# A minibinder against a BLUF domain-containing protein

The target is a BLUF domain-containing protein from a Rhodobiaceae bacterium.

Target sequence: MTRQERIVYQSHTTLLPDAEVIGSAIDDIVESARRNNERHGLTGALVFSDGMFMQVLEGPAPAVDMAMARIQEDKRHKDIRILRRETIDSRMFPDKPLAFVSAATIREAVMGSGKGFSMDICRLPPDIFAPLLRSLVVPAAMSASSAIKRSA

Starting binder sequence: SSAQARVAERFSKGGIERITRQLMKKYASRPVEKDKDDAAVDFIVLQGQDAVAEALSEMENKGVTEEEATRSLLDFITKLVKFALKHLLQ

Predicted starting complex, target first:
Amino acid sequence: MTRQERIVYQSHTTLLPDAEVIGSAIDDIVESARRNNERHGLTGALVFSDGMFMQVLEGPAPAVDMAMARIQEDKRHKDIRILRRETIDSRMFPDKPLAFVSAATIREAVMGSGKGFSMDICRLPPDIFAPLLRSLVVPAAMSASSAIKRSA
Amino acid sequence: SSAQARVAERFSKGGIERITRQLMKKYASRPVEKDKDDAAVDFIVLQGQDAVAEALSEMENKGVTEEEATRSLLDFITKLVKFALKHLLQ
């Protein structure tokens, strides 16, 4: 059985700050990454905020290495920093080749809607970032205990 | 101004850290894990410093009172603490 790993990395976009250009590029990045991840047994989640990408990626160690090599060569970002890399015995994002989570969704989950001080999402520690994304994209009802309660 | 100076002093880097650690102790429901707690504190302190700069600007330019700024800053730090505790150690 191949060692399973999870990596958290961040990077800076190289794209010009034009909302349509960035939105189209994100769509292309997400779709391409989803296809590659599905092909190689990888799962994860991606955020784009304030000109930065931040991603959780998990799967077999060789597949993670190959994906990171491809990510390092992608010209749509630069200054890739690995914030965490660890061996895992279970996935945080089962059956999600890539979940894209908007910055607005994250800010609302943490701060609520309305006016107030801004939070810098890409400064979140990995130990908070990854579980936060899991909570937003993976239903809690998958536990046996929760499934029983929800049937009532 | 005196009001701005009081806010800046109360919410200095050290002040934000003390407030953050007090709130983490108050709301924690699980044993402390030093490395993760310290990382959360560091994050919250950085966010708090940015928020203080914004609050001081609002006091100078928008007539926000010391009481309003203090309440907003404490509310922000409290939300971040509760959020961090919810997701740490999960």

All structures here, and all gains, losses and ties in binding, are computed rather than measured.

## Binder helix 3 and the target loop

The first mutant makes two replacements in the binder, Phe43→Met/Ala51→Val. Phe43 lies against target Met119, Arg123, Leu124 and Pro125, and Ala51 touches target Phe117. The predicted outcome for binding is a steep decline. No reliable bound structure emerges. Losing the broad aromatic ring may be responsible, though crowding by valine could also contribute. The starting sequence remains the working design.

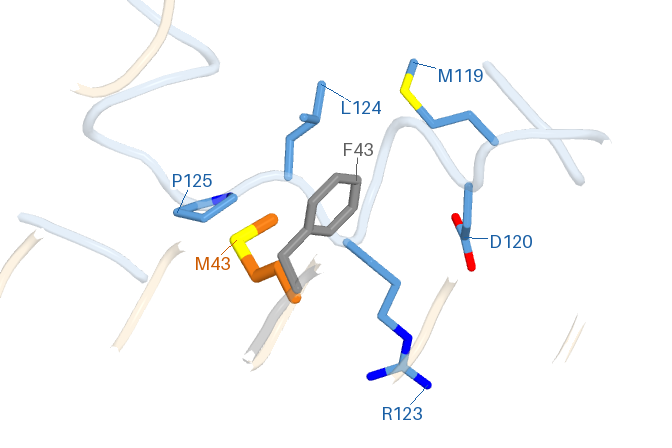
Phe43→Met overlaid on the earlier pose, with the old side chain gray, the new one orange, and target Met119, Asp120, Arg123, Leu124 and Pro125 blue. In every panel, a dashed line is a polar contact in that particular model; only those that persist from model to model count as bonds in the text.

Ala39→Lys/Ala55→Asp puts charges where the binder's alanines touch target Pro125 and Phe117, respectively. The pair is predicted to impair binding severely and is dropped. The binder cannot be placed with confidence, plausibly because charged groups give up water at these nonpolar surfaces and get little in return.

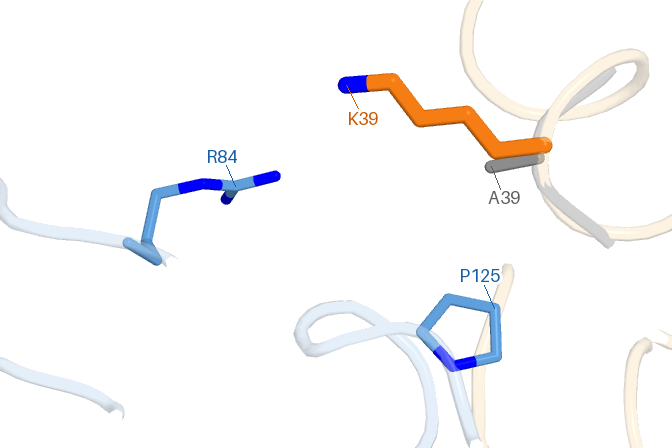
Ala39→Lys overlaid on the earlier pose, near target Arg84 and Pro125.

Binder Gln47 rests against target Asp120 and hydrogen-bonds to its backbone. Here is what Gln47→Lys does: it sharply lowers predicted affinity, so glutamine stays. No dependable pose is found. Lysine might seem a good partner for aspartate, but it may lose the backbone bond and be repelled by nearby target Arg123.

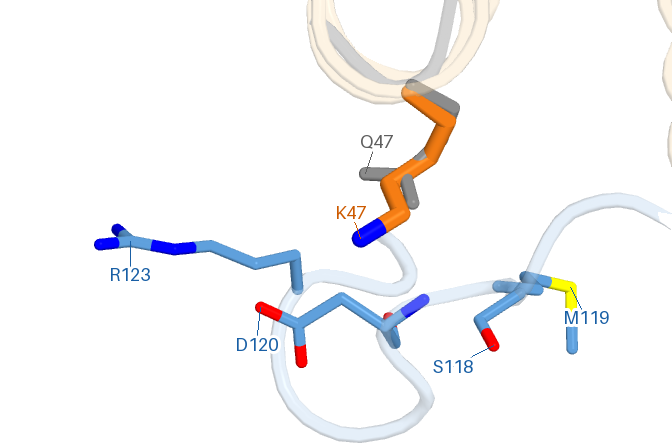
Gln47→Lys overlaid on the earlier pose, near target Asp120 and Arg123.

Ala39→Leu/Gln47→Lys combines that lysine with a larger nonpolar residue at the binder's contact with target Pro125. Modeling suggests that the binder loses much of its affinity, and the mutant is set aside. Its placement is again uncertain. Lysine alone does comparable harm, so little can be learned about leucine.

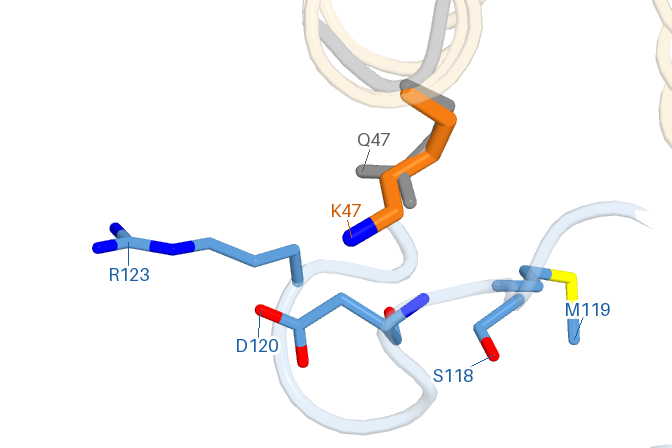
Gln47→Lys from the double mutant, overlaid on the earlier pose beside target Asp120 and Arg123.

## Binder helix 4 and a site outside the interface

Binder Lys79 touches target Met111 and hydrogen-bonds to its backbone, while binder Ala84 only grazes target Ile128. Should the binder carry Lys79→Arg/Ala84→Val, its affinity is expected to fall. Arginine keeps both interactions and valine reaches Ile128, but other helix 4 residues lose contacts with target Ser118, Met119 and Leu124. The added bulk may shift the helix. Neither replacement is kept.

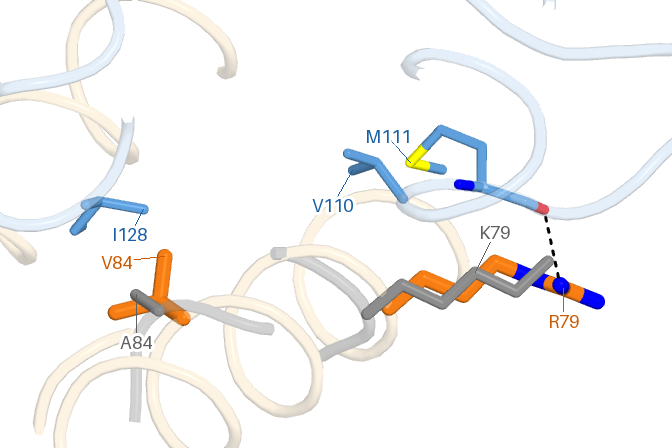
Lys79→Arg/Ala84→Val with target Val110, Met111 and Ile128.

Glu17→Asp shortens a side chain in binder helix 2 that has no lasting contact with the target. It seems to help predicted binding, and it enters the working design. Asp17 makes no steady contact either. Binder Gln90 gains a hydrogen bond to target Arg134, but the contacts do not explain how the replacement would bring this about.

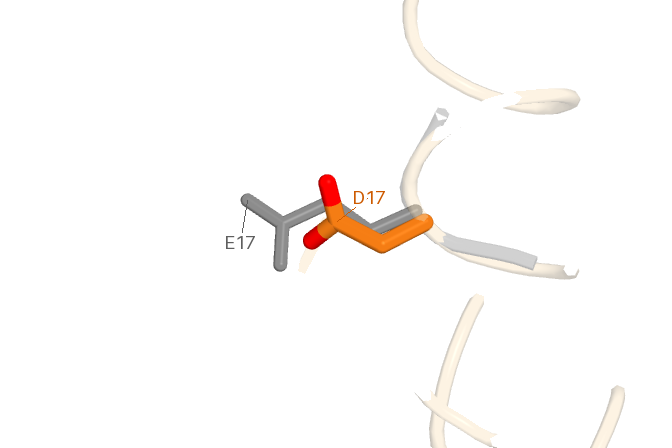
Glu17→Asp, with no target residue near enough to draw.

The binder next receives Leu73→Val/His87→Met. Leu73 touches target Phe117, and His87 sits against target Ile128, Pro131 and Leu132. The computed outcome for binding is an improvement, and both replacements are carried forward. Each keeps the same partners, although binder Phe83 parts from target Leu124 and the Gln90 hydrogen bond disappears. Methionine may suit its nonpolar patch better than the more polar histidine, but its effect cannot be separated from valine's.

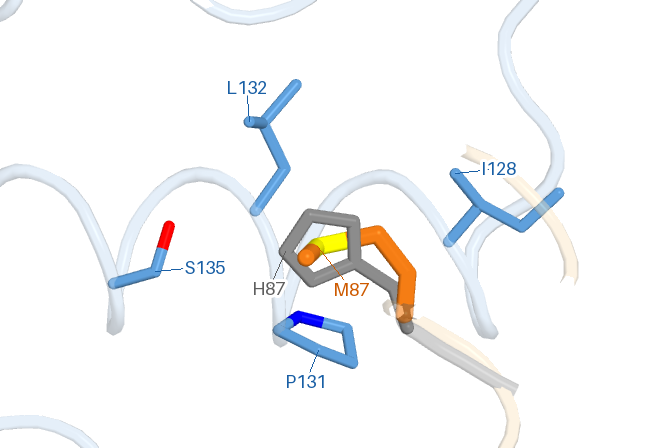
His87→Met with target Ile128, Pro131, Leu132 and Ser135.

Ala84→Met lengthens the binder side chain that just brushes target Ile128. It is predicted to impair binding, so alanine stays. Met84 settles against Ile128, while binder Leu88 loses target Asp127. Both mutants that enlarge position 84 fare worse, suggesting that there is little room here.

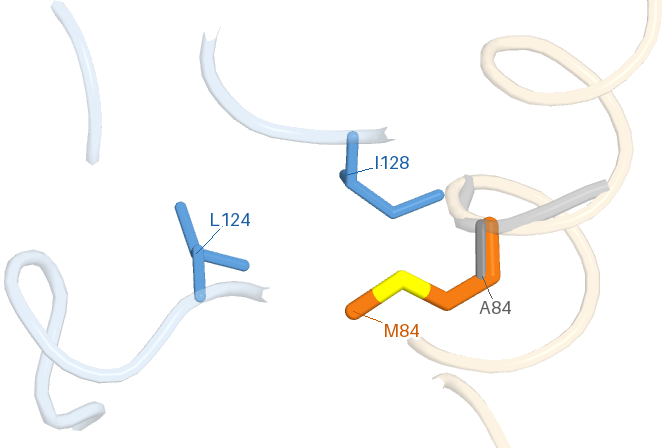
Ala84→Met with target Leu124 and Ile128.

## The target loop from Phe117 to Pro125

Glu54→Gln removes the charge from a binder residue lying against target Phe117. It leaves predicted affinity about where it was and is not adopted. Glutamine touches the same ring, so the contact probably depends more on shape than on charge.

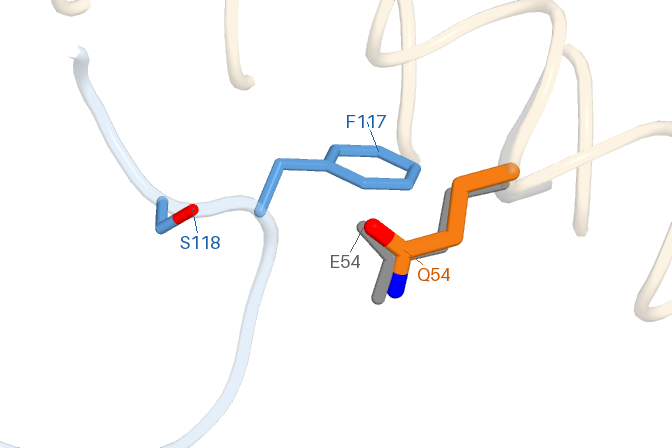
Glu54→Gln with target Phe117 and Ser118.

Gln47→Glu adds a negative charge where the binder hydrogen-bonds to the backbone of target Asp120. Modeling suggests that the binder roughly retains its affinity, and the working design is unchanged. Glu47 keeps a backbone bond and touches target Met119 and Asp120. It and binder Asp50 form salt bridges with target Arg123, which binder Leu46 also reaches. Repulsion between Glu47 and Asp120 may cancel these gains.

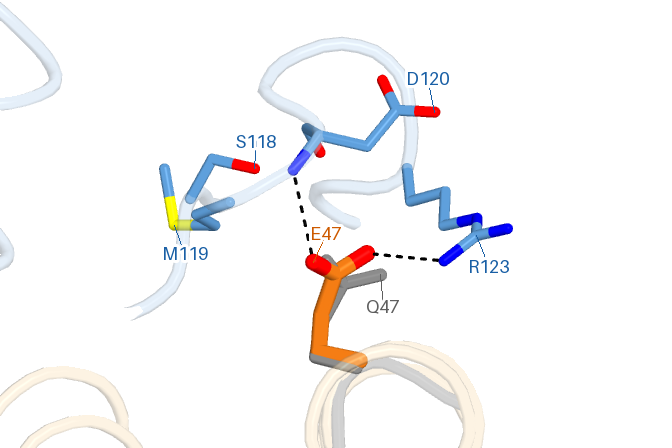
Gln47→Glu with target Met119, Asp120 and Arg123.

Binder Phe43 spans target Met119, Arg123, Leu124 and Pro125. Should the binder carry Phe43→Ile, its affinity is expected to fall steeply. Isoleucine holds only Pro125. Binder Lys36 and Ala39 also lose target Asp127 and Pro125, respectively, although binder Phe76 gains target Met119. A shorter, branched side chain apparently cannot cover the loop as the ring does, so phenylalanine stays.

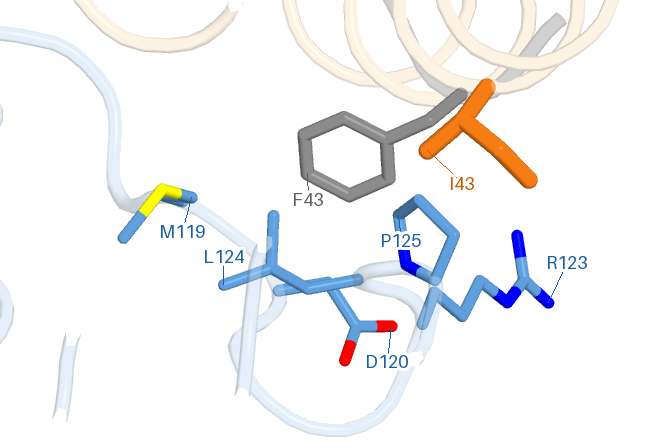
Phe43→Ile with target Met119, Arg123, Leu124 and Pro125.

## The binding face of helices 3 and 4

Asp37→Leu/Phe83→Met alters a binder aspartate with no steady target partner and a ring that touches target Val110 and Leu132. The pair appears to help modeled binding and joins the working design. Leu37 still has no regular partner, while Met83 touches target Val110 and Ile128. Binder Phe76 and Leu80 pick up target Ser118 and Met111, respectively, and the Gln90 bond to target Arg134 returns. Flexible methionine may let helix 4 settle better, or leucine may stabilize helix 3; neither effect is isolated.

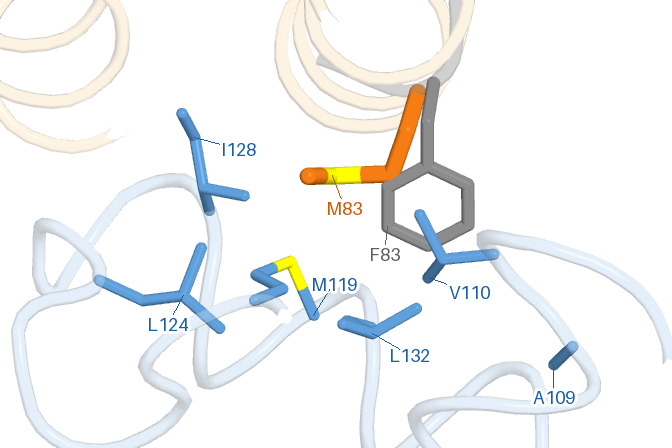
Phe83→Met with target Val110, Leu124, Ile128 and Leu132.

Gln47→Tyr/Ala55→Leu enlarges the binder residues that meet target Asp120 and Phe117, respectively. The predicted result is a large decline in binding, and the pair is discarded. Tyrosine keeps the backbone bond and reaches target Val110, Met119 and Leu124, but Leu55 has no stable contact. Binder Phe43 trades target Met119 and Arg123 for Ile128, and target Phe117 exchanges binder Ser72 for Asp50. The extra bulk seems to disturb how the loop sits on the binder.

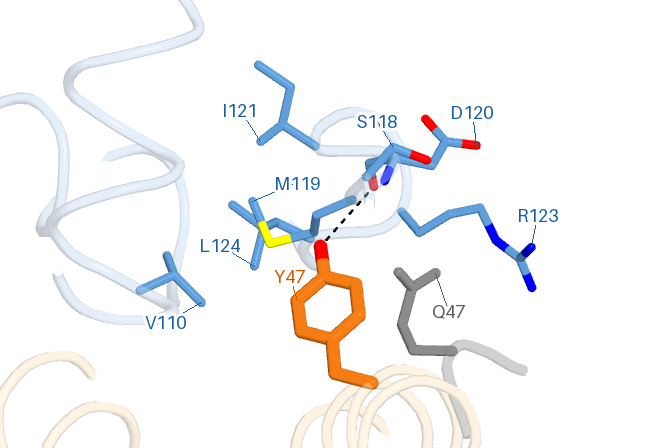
Gln47→Tyr with target Val110, Met119, Asp120 and Leu124.

Binder Ala51 touches target Phe117, and binder Leu80 touches target Met111 and Met119. Ala51→Val/Leu80→Phe is expected to weaken binding and is not kept. Both positions hold their partners, Phe80 adds target Val110, and binder Leu46 and Gln47 gain contacts. However, Phe117 loses binder Glu54, Ala55 and Ser72, suggesting that the larger residues push its ring out of place.

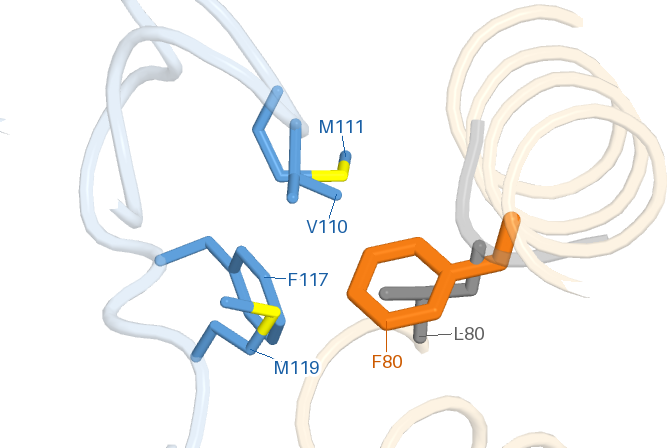
Leu80→Phe with target Val110, Met111, Phe117 and Met119.

Binder Ala55 meets target Phe117, while binder Met83 meets target Val110 and Ile128. Here is what Ala55→Val/Met83→Val does: it keeps computed affinity about the same, so the working design stands. Val55 retains Phe117, and Val83 retains Val110 while binder Ala84 takes over Ile128. Binder Val73, Phe76 and Leu80 lose contacts, and binder Asp50 approaches the like charge of target Asp120. The contacts do not explain why this costs so little.

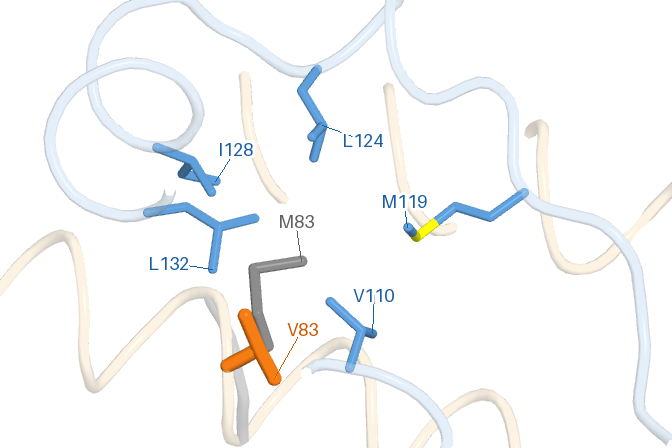
Met83→Val with target Val110, Ile128 and Leu132.

## Around target Phe117 and Ile128

Glu54→Gln/Ser72→Ala removes a charge and a hydroxyl from binder residues bordering target Phe117. In the model, the binder keeps roughly the same affinity, and the pair is not taken up. Both new residues still touch the ring, so neither the charge nor the hydroxyl appears essential.

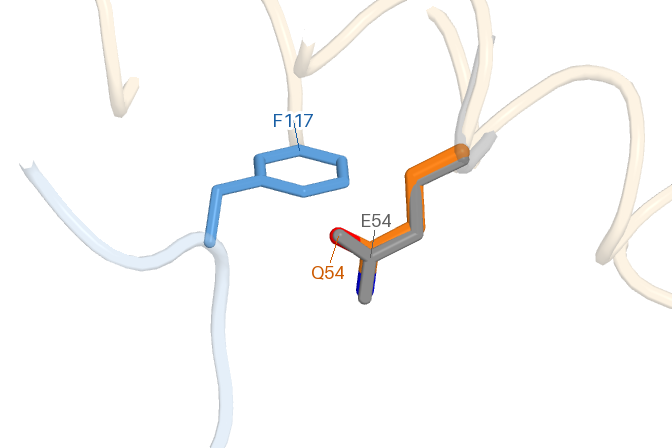
Glu54→Gln with target Phe117.

Binder Leu88 rests on target Asp127 and Ile128. Should the binder carry Leu88→Met, its affinity is predicted to hold about steady. Methionine keeps only Ile128, which binder Ala84 now also touches. The loss and gain may balance, and leucine stays.

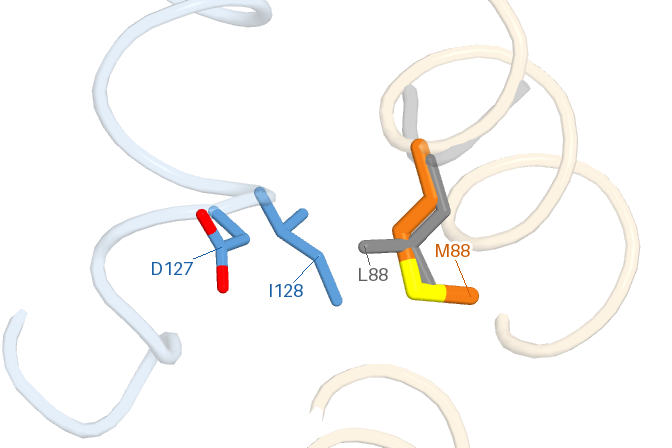
Leu88→Met with target Asp127 and Ile128.

Gly14→Ala/Val73→Leu changes a binder helix 2 residue with no steady target contact and restores the original leucine beside target Phe117. The pair seems neutral for predicted binding and is not adopted. Ala14 gains no partner, and Leu73 touches Phe117 as valine does. This hints that Met87 drove the earlier gain from Leu73→Val/His87→Met, although Ala14 could mask a difference.

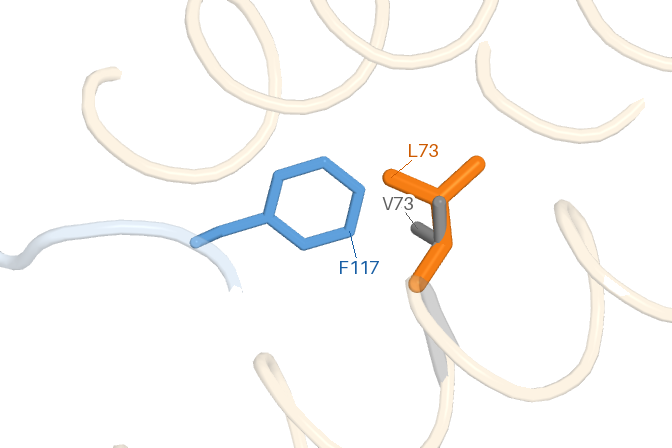
Val73→Leu with target Phe117.

## The whole interface

The best design overall carries Glu17→Asp/Asp37→Leu/Leu73→Val/Phe83→Met/His87→Met. It is predicted to bind far better than the starting binder, with a confidently modeled interface.

Final binder sequence: SSAQARVAERFSKGGIDRITRQLMKKYASRPVEKDKLDAAVDFIVLQGQDAVAEALSEMENKGVTEEEATRSVLDFITKLVKMALKMLLQ

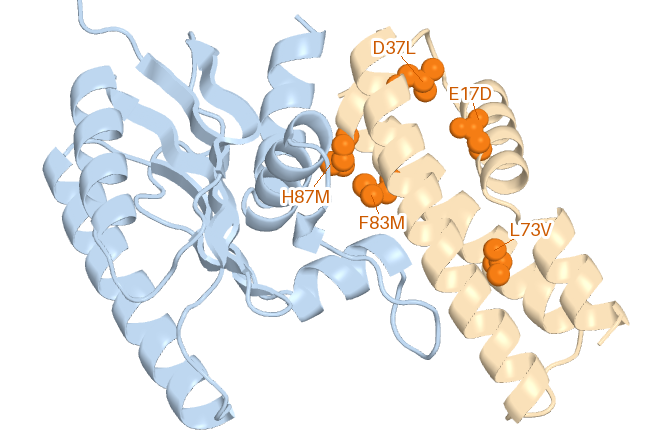
The final complex, with the target pale blue, the binder pale orange, and side chains that differ from the start as orange spheres.

Along the target loop, the predictions favor an aromatic ring at binder position 43, covering target Met119, Arg123, Leu124 and Pro125. At binder position 47 they favor glutamine or glutamate, bonded to the backbone of target Asp120. Target Phe117 sits among binder residues 51, 54, 55, 72, 73 and 76, where modest changes such as Gln54, Val55 or Ala72 are tolerated. Alanine is the safer choice at 51, since both mutants containing Val51 lose predicted affinity.

On binder helix 4, the favored design places flexible, nonpolar methionines at 83 and 87 against target Val110, Ile128, Pro131 and Leu132, though each arrived with another replacement. It keeps Lys79 bonded to the backbone of target Met111, leucine at 80 and a small residue at 84. Positions away from the interface can matter too, as binder Asp17 shows.

The predictions argue against isoleucine at binder position 43, lysine at 47 and bulk at 84. Paired replacements also cast doubt on charges at 39 and 55, and on large side chains at 47, 55 and 80. A new contact seems to be worth little if it displaces the packing around it.